A tryptophan on a strand, lying beside a helix dotted with greasy side chains and lysines, is the landmark of this site on a Bacillota toxin. The work described here began with an 82-residue minibinder modelled against that surface. No binding was measured, so every structure and every outcome below is a prediction.

Target sequence: MMAESVLIMNVITDKLRGKYLLRIKTLVSSDINGEHFTMVRTKKNIDFMYEYGLSIEDVKNIILNLSTEDCFSGPENDRDLSYEGWIFKFSPMFENVKLYIKIRVESSEKSVCLSVHEFGKYDEVK

Starting binder: MREEDFRKAEAVVEFMMNMINAPEEVRREVLRFMRENFKGMGSLRELFEAAAEILEGYYYGSPKFRAVLEVAEEVVEELEAQ

Predicted starting complex, target first:
């Protein structure tokens, strides 16, 4: 049986994840030309898109289909102090592949996909 | 109010401070306030609101604090309803 403080932390965490996933989806769906949503063009992210033949619109659609059950980490503070906001990590299924998706919510107006690729393909630290 | 109710309020407030990465001196101020004043308060909600008001003095305008406060308020209401 979990301690009551752990139960309280889990409830708060779940509520925060739901609140921020809604914010992420709002920013993604209302985005025009990167105004509210961008994906970092790392080699890992670009390789994933190339391998699966995906556009940025396809990545947006993957994010729009996330559920809170896909969230396995967050809210987390960014280690880089120059960035405000929280980081959330998701492991949804996409066409029989488990993905690793990391998103930073920088403000009420901007979210950034930091990672999108196959889960477990790289040495990712939480 | 009861020690049990104090511990619930304390857990919520400690979680809030963890989420906003509050510095140690702020954490100590808030927790000391809660420990010293909970017996004179009528409910878990009353203690939580007083502690949250201290935090708001430090984090006014912070979007992280606002988000955490909203969720924490929901949890406190749920705990009160038990």
């Amino acid at each position: 049986m979990m301690a009551e403080s752990v139960l309280i932390m889990n409830v708060i965490t779940d509520k925060l994840r739901g609140k921020y996933l809604l914010r992420i989806k709002t920013l993604v769906s209302s985005d025009i030309n990167g105004e509210h949503f961008t994906m970092v063009r790392t080699k890992k992210n670009i390789d994933f898109m190339y391998e699966y033949g995906l556009s940025i619109e396809d990545v947006k659609n993957i994010i729009l289909n996330l559920s809170t059950e896909d969230c396995f980490s967050g809210p987390e503070n960014d280690r880089d102090l120059s960035y405000e906001g929280w980081i959330f990590k998701f492991s949804p299924m996409f066409e029989n592949v488990k993905l690793y998706i990391k998103i930073r919510v920088e403000s009420s107006e901007k979210s950034v996909c930091l990672s999108v690729h196959e889960f477990g393909k790289y040495d990712e630290v939480k | 109010m009861r020690e049990e109710d104090f511990r619930k309020a304390e857990a919520v407030v400690e979680f809030m401070m963890n989420m906003i990465n509050a510095p140690e001196e702020v954490r100590r101020e808030v927790l000391r306030f809660m420990r010293e004043n909970f017996k004179g308060m009528g409910s878990l909600r009353e203690l939580f609101e007083a502690a949250a008001e201290i935090l708001e003095g430090y984090y006014y305008g912070s979007p992280k604090f606002r988000a955490v406060l909203e969720v924490a308020e929901e949890v406190v209401e749920e705990l009160e309803a038990q």

That tryptophan is the target's Trp86. Nearby, the target's Ile8, Met9, Ile12 and Leu16 form a hydrophobic strip, bordered by Glu4, Lys15 and Lys19. The starting binder laid its first and fourth helices along this strip, and its Glu70, Glu74 and Glu78 paired with the two lysines. A script chose mutations in the binder, and each candidate was compared with the reference, the top-ranked design at that point.

Ala67→Arg/Leu79→Phe was predicted to impair binding severely. On the binder's fourth helix, Ala67 had rested against the target's Tyr20, and Leu79 against its Ile8. Both replacements were larger and may have crowded the interface, but the candidate could not be placed reliably enough to tell.

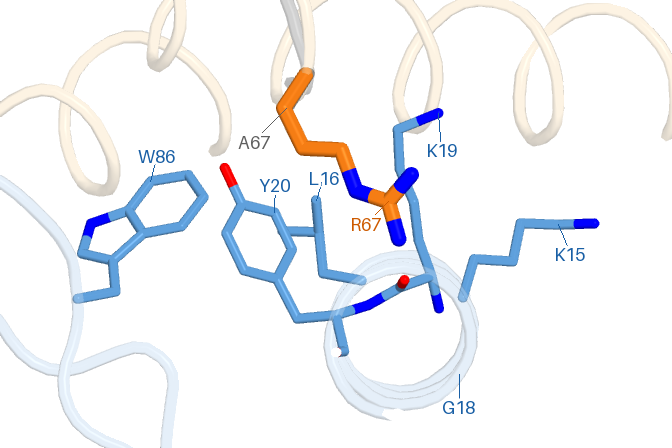
Ala67→Arg, overlaid on the reference pose near the target's Lys19, Tyr20 and Trp86, with the old side chain gray, the new one orange and target residues blue. The close-ups each come from a single predicted structure, whose polar contacts are dashed; a bond that most other predictions lack is treated as absent in the text.

Met19→Leu/Leu79→Ala also ranked far worse. In the first helix, Leu19 still touched the target's Pro75 but exchanged Leu16 for Trp86, while Ala79 fell short of the target's Ile8. The binder shifted, losing contacts with the target's Glu4, Ser5 and Tyr20. Shortening residue 79 may have removed an anchor.

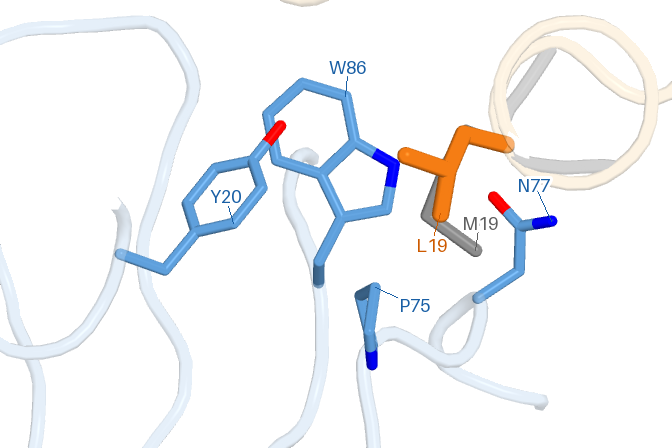
Met19→Leu near the target's Pro75, Asn77 and Trp86, with the old binder overlaid on the new pose.

With Val71→Thr/Glu78→Lys, predicted affinity decreased. Thr71 kept valine's contacts with the target's Ile12, Lys15 and Leu16 and hydrogen-bonded to its Lys19, whose salt bridge passed from the binder's Glu70 to Glu74. Lys78 put a positive charge beside the target's Lys15, turning an attraction into a likely repulsion.

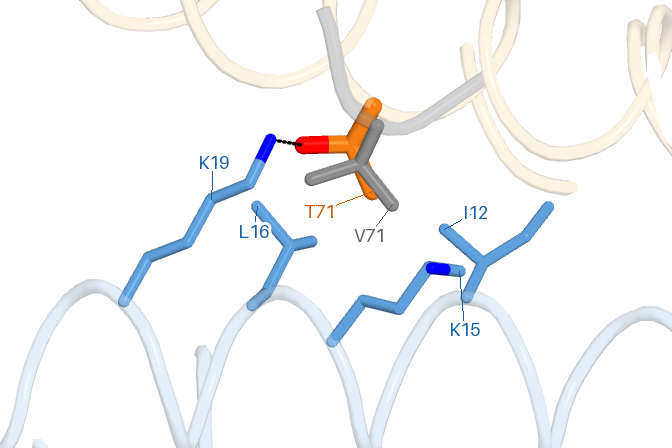
Val71→Thr among the target's Ile12, Lys15, Leu16 and Lys19.

Ala67→Arg/Glu74→Tyr was a much poorer predicted binder. Arg67 left the target's Tyr20 and only grazed Gly85 and Trp86. Tyr74 gave up a salt bridge to lie against the target's Lys15, Leu16 and Lys19. The binder moved, and its first helix lost contacts with the target's Glu4, Ser5 and Ile8, suggesting that the added bulk did not fit the original pose.

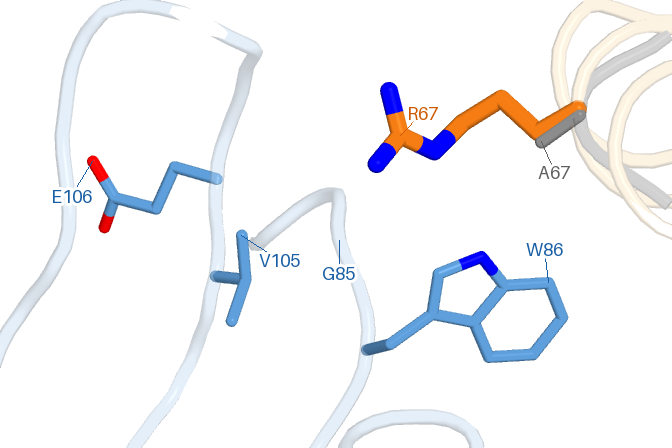
Ala67→Arg near the target's Gly85 and Trp86, with the old binder overlaid on the new pose.

Val12→Trp/Glu78→Tyr ranked worse. Despite its size, Trp12 reached only the target's Ile12, as valine had. Tyr78 traded the salt bridge with the target's Lys15 for contact with Val11. Fresh contacts formed elsewhere with the target's Asn77 and Trp86, but apparently did not make up the difference.

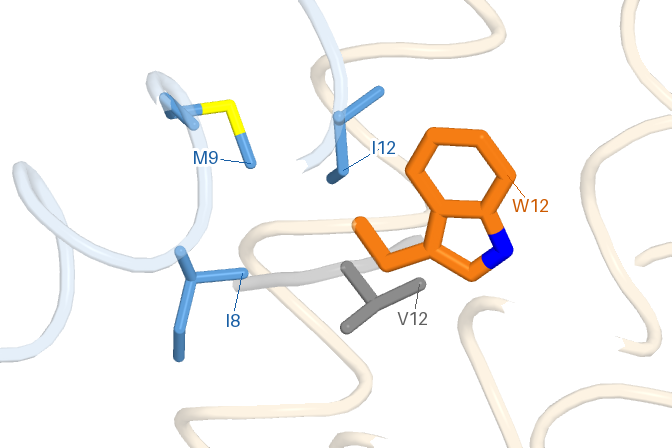
Val12→Trp beside the target's Ile8, Met9 and Ile12.

Predicted affinity fell sharply with Glu70→Asn/Glu74→Tyr. Both glutamates had formed salt bridges from the fourth helix. Asn70 lost hold of the target's Lys19, and Tyr74 merely leaned against its Lys15. Removing both negative charges probably left the binder poorly matched to this positive edge of the site.

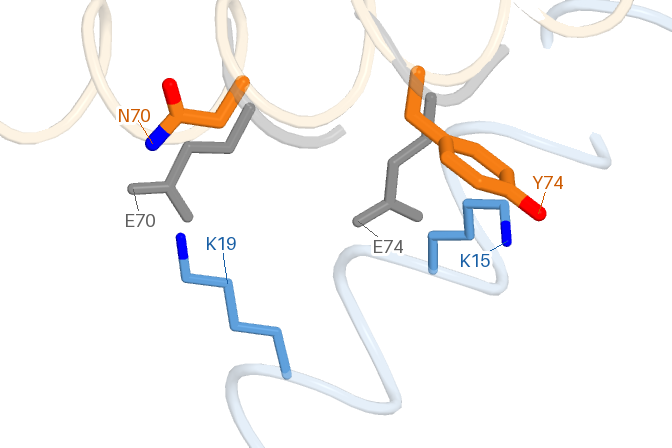
Glu70→Asn and Glu74→Tyr opposite the target's Lys15 and Lys19.

Lys8→Arg/Asn21→Leu was predicted to improve binding. In the first helix, Arg8 preserved lysine's salt bridge with the target's Glu4 and its contact with Ile8. In the following loop, Leu21 settled against the target's Asn77, which asparagine had only brushed. Either that closer fit or arginine's broader charged group could have helped. Both mutations entered the reference.

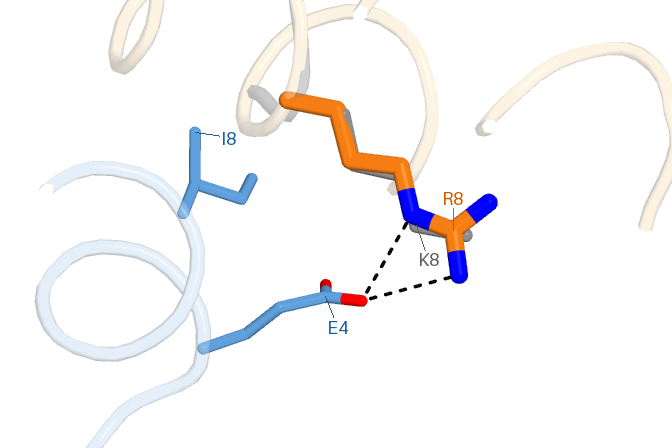
Lys8→Arg beside the target's Glu4 and Ile8.

Phe15→Tyr/Met19→Lys ranked better. Tyr15, in the first helix, kept the ring against the target's Met9, Ile12 and Leu16, and its hydroxyl allowed a hydrogen bond to Thr13. One turn along, the binder's Lys19 stayed against the target's Pro75, adding a hydrogen bond to that residue's backbone and a salt bridge with Glu76. Each seemed to supply a polar partner while retaining useful packing, and both were carried forward.

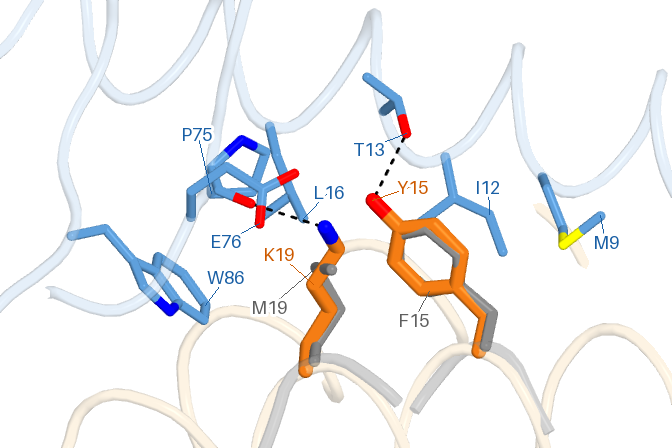
Phe15→Tyr and Met19→Lys with the target's Met9, Ile12, Thr13, Leu16, Pro75 and Glu76.

Val12→Glu/Tyr15→Leu was a far poorer predicted binder, with no dependable placement on the target. Valine had touched the target's Ile12, an awkward neighbor for a charged group. Leucine lacked both the ring that had covered the strip and the hydroxyl that had reached the target's Thr13. Either change could have been responsible.

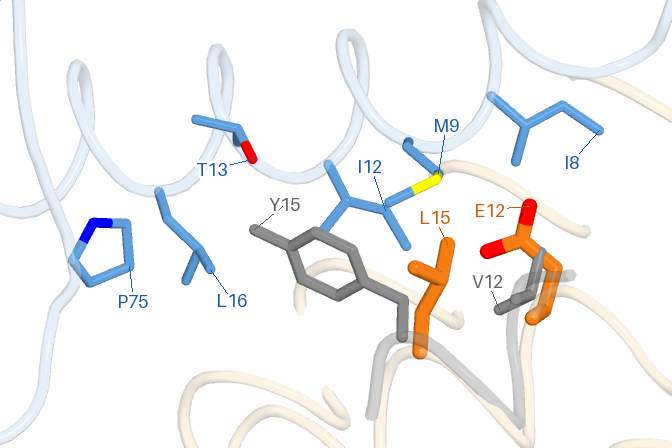
Val12→Glu and Tyr15→Leu by the target's Ile8, Met9, Ile12, Thr13 and Leu16.

For Arg8→Asn/Tyr15→Trp, predicted affinity decreased greatly, and the binder's position was again uncertain. Short, neutral asparagine could not reproduce the salt bridge with the target's Glu4. Tryptophan remained aromatic, but its wider ring may have fitted badly where tyrosine had met the target's Thr13.

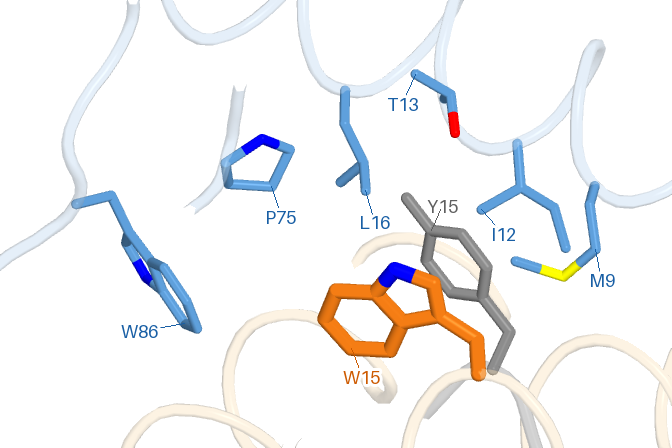
Tyr15→Trp near the target's Met9, Ile12, Thr13 and Leu16.

Ala11→Arg/Glu78→Tyr was predicted to impair binding. Alanine had tucked against the target's Ser5 and Ile8, whereas arginine touched only Ser5, hinting that this first-helix position suited something small. Tyr78 lost the salt bridge with the target's Lys15 and found no lasting substitute.

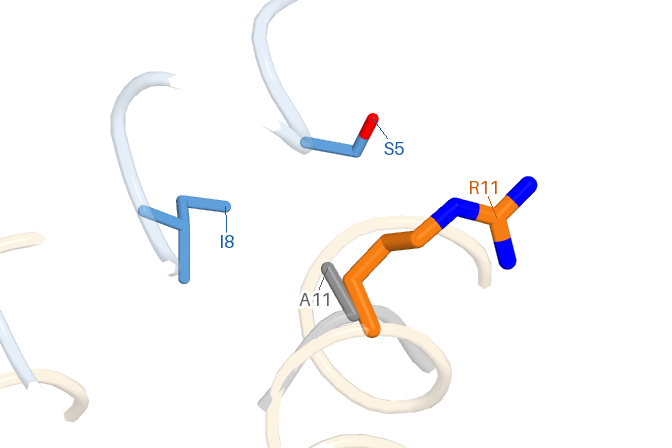
Ala11→Arg beside the target's Ser5 and Ile8.

Tyr15→Trp/Glu70→Asp ranked much worse. Trp15 still covered the target's Met9, Ile12 and Leu16, but lost both the packing and the hydrogen bond with Thr13. Asp70 retained its charge yet no longer paired with the target's Lys19, probably because it was one carbon shorter. Chemically similar replacements had each dropped a specific polar interaction.

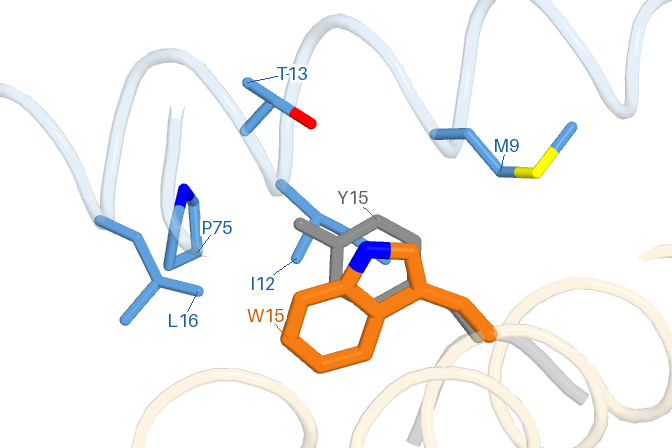
Tyr15→Trp with the target's Met9, Ile12, Thr13, Leu16 and Pro75.

Leu21→Ile/Val75→Leu was predicted to impair binding heavily and yielded no trustworthy complex. The binder's Leu21 had lain against the target's Asn77, and its Val75 against Ile12 and Lys15. A longer side chain at 75 might have pushed the fourth helix away, though no contacts were available to explain so large a drop.

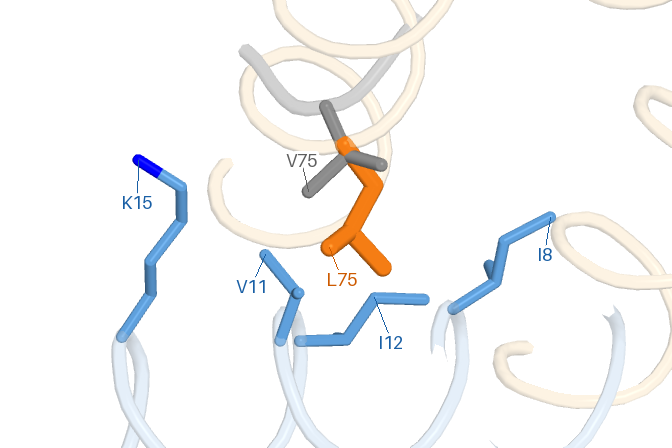
Val75→Leu, overlaid on the reference pose near the target's Ile8, Val11, Ile12 and Lys15.

Predicted affinity increased with Glu4→Arg/Pro63→Glu. The binder's Glu4 had sat close to the target's own Glu4, and arginine converted that like-charge pairing into a salt bridge. On the fourth helix, proline had made no persistent contact, while Glu63 lay against the target's Ser107 and hydrogen-bonded to Ser108, including its backbone. The binder's Lys19 also gained contact with the target's Trp86. Both mutations plausibly contributed, and this became the reference.

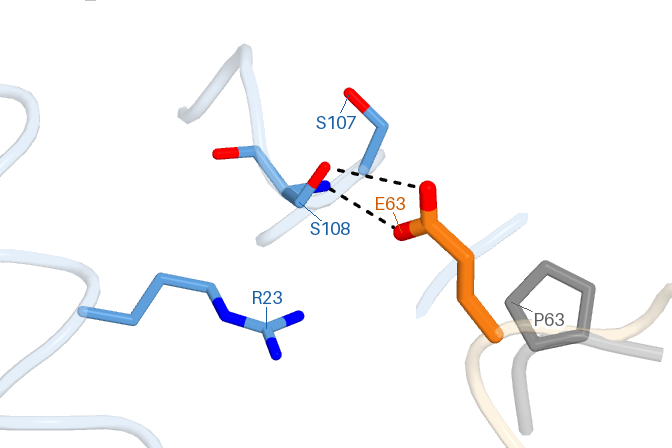
Pro63→Glu near the target's Arg23, Ser107 and Ser108.

Asn18→Ser/Glu74→Ile ranked far worse. Ser18, in the first helix, lost asparagine's faint contact with the target's Asn77. Ile74 abandoned the target's Lys15 for Leu16 and Lys19. The binder slid, and its Arg4 and Arg8 both parted from the target's Glu4. A greasy side chain at 74 may have encouraged this different seating.

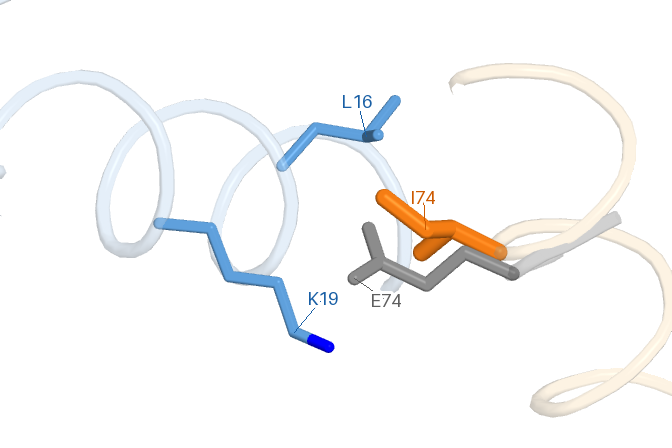
Glu74→Ile by the target's Leu16 and Lys19, with the old binder overlaid on the new pose.

Glu70→Phe/Val75→Leu was a much poorer predicted binder and could not be positioned with any certainty. Phenylalanine removed the charge that had paired with the target's Lys19, and leucine again enlarged the side chain facing its Ile12. The two effects could not be separated.

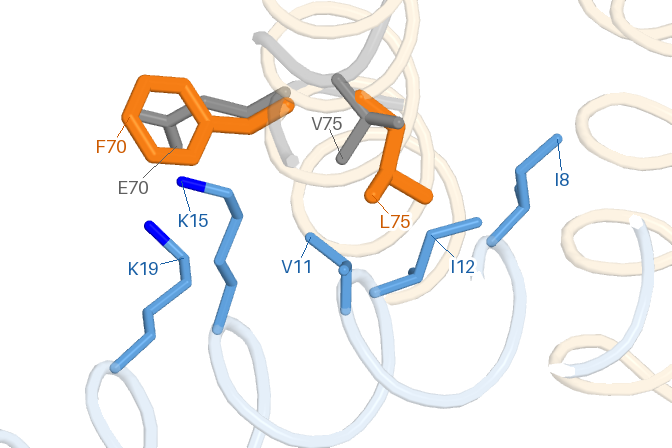
Glu70→Phe and Val75→Leu, overlaid on the reference pose near the target's Ile12, Lys15 and Lys19.

Glu74→Asp/Leu79→Met left predicted affinity essentially unchanged, and the reference was kept. Met79 took over leucine's contact with the target's Ile8, while Asp74 lost the salt bridge to its Lys15. That bridge therefore looked dispensable here, perhaps because the binder's Glu78 still served the same lysine. The earlier losses involving position 74 may have owed more to hydrophobic bulk or to the accompanying mutations.

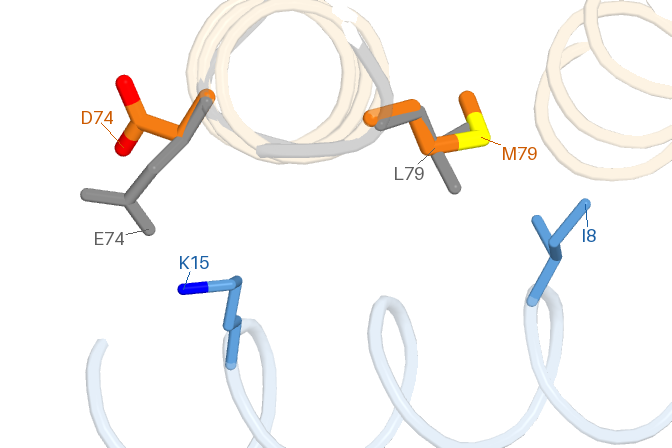
Glu74→Asp and Leu79→Met with the target's Lys15 and Ile8.

Glu63→Asp/Ala67→Leu ranked worse. Asp63 left the target's Ser107 and Ser108 for a salt bridge with Arg23. Leu67 kept alanine's contact with the target's Tyr20 but lost the one with its Lys19, which gained other partners along the fourth helix. The new interactions apparently did not offset the lost hydrogen bonds or the extra bulk.

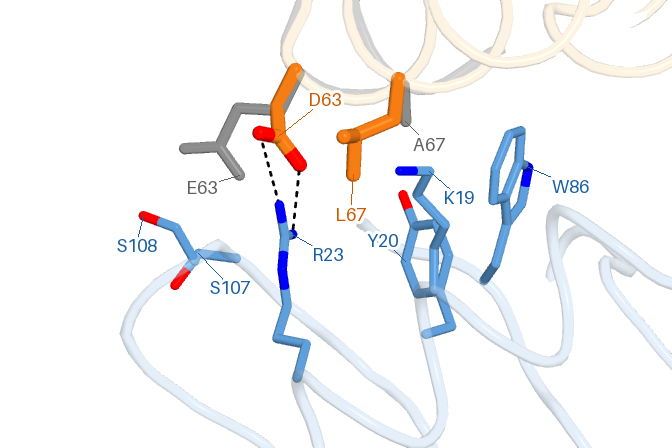
Glu63→Asp and Ala67→Leu among the target's Lys19, Tyr20, Arg23, Ser107 and Ser108.

The best design overall carried Glu4→Arg/Lys8→Arg/Phe15→Tyr/Met19→Lys/Asn21→Leu/Pro63→Glu. It ranked far better than the starting binder, and its interface was predicted with confidence.

Final binder: MRERDFRRAEAVVEYMMNKILAPEEVRREVLRFMRENFKGMGSLRELFEAAAEILEGYYYGSEKFRAVLEVAEEVVEELEAQ

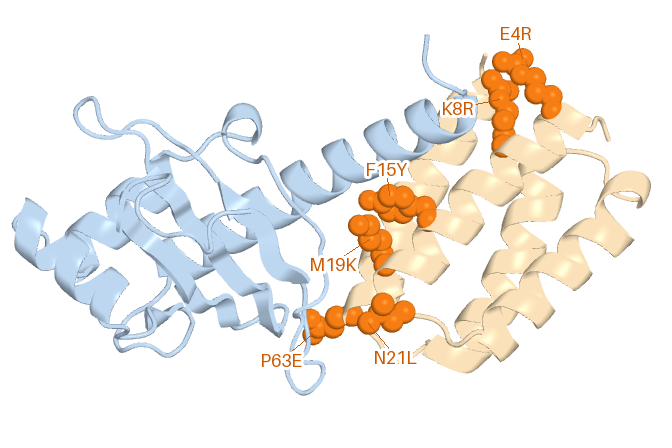
The whole final complex, with the target pale blue, the binder pale orange and the side chains that differ from the start shown as orange spheres.

Because mutations came in pairs, the preferences of single positions remain inferences. Against the target's hydrophobic strip, the predictions favor tyrosine at binder position 15, covering the strip while hydrogen-bonding to Thr13. Around it, they favor compact side chains: alanine at 11 and 67, valine at 12, 71 and 75, and leucine or methionine at 79.

At the rim, they favor complementary polar groups with enough reach. That means arginines at 4 and 8 for the target's Glu4, lysine at 19 for its Pro75 and Glu76, and glutamate at 63 for its Ser108. Glutamates at 70 and 78 suit the target's Lys19 and Lys15, while either acidic residue seems acceptable at 74. The binder's Leu21 and Lys64 complete the interface at the target's Asn77, with Lys64 also resting against Trp86.

The predictions argue against enlarging the small packing residues, putting tryptophan or leucine at 15, shortening the glutamates at 63 and 70, and facing the target's lysines with positive charges or bulky hydrophobic groups in place of acids.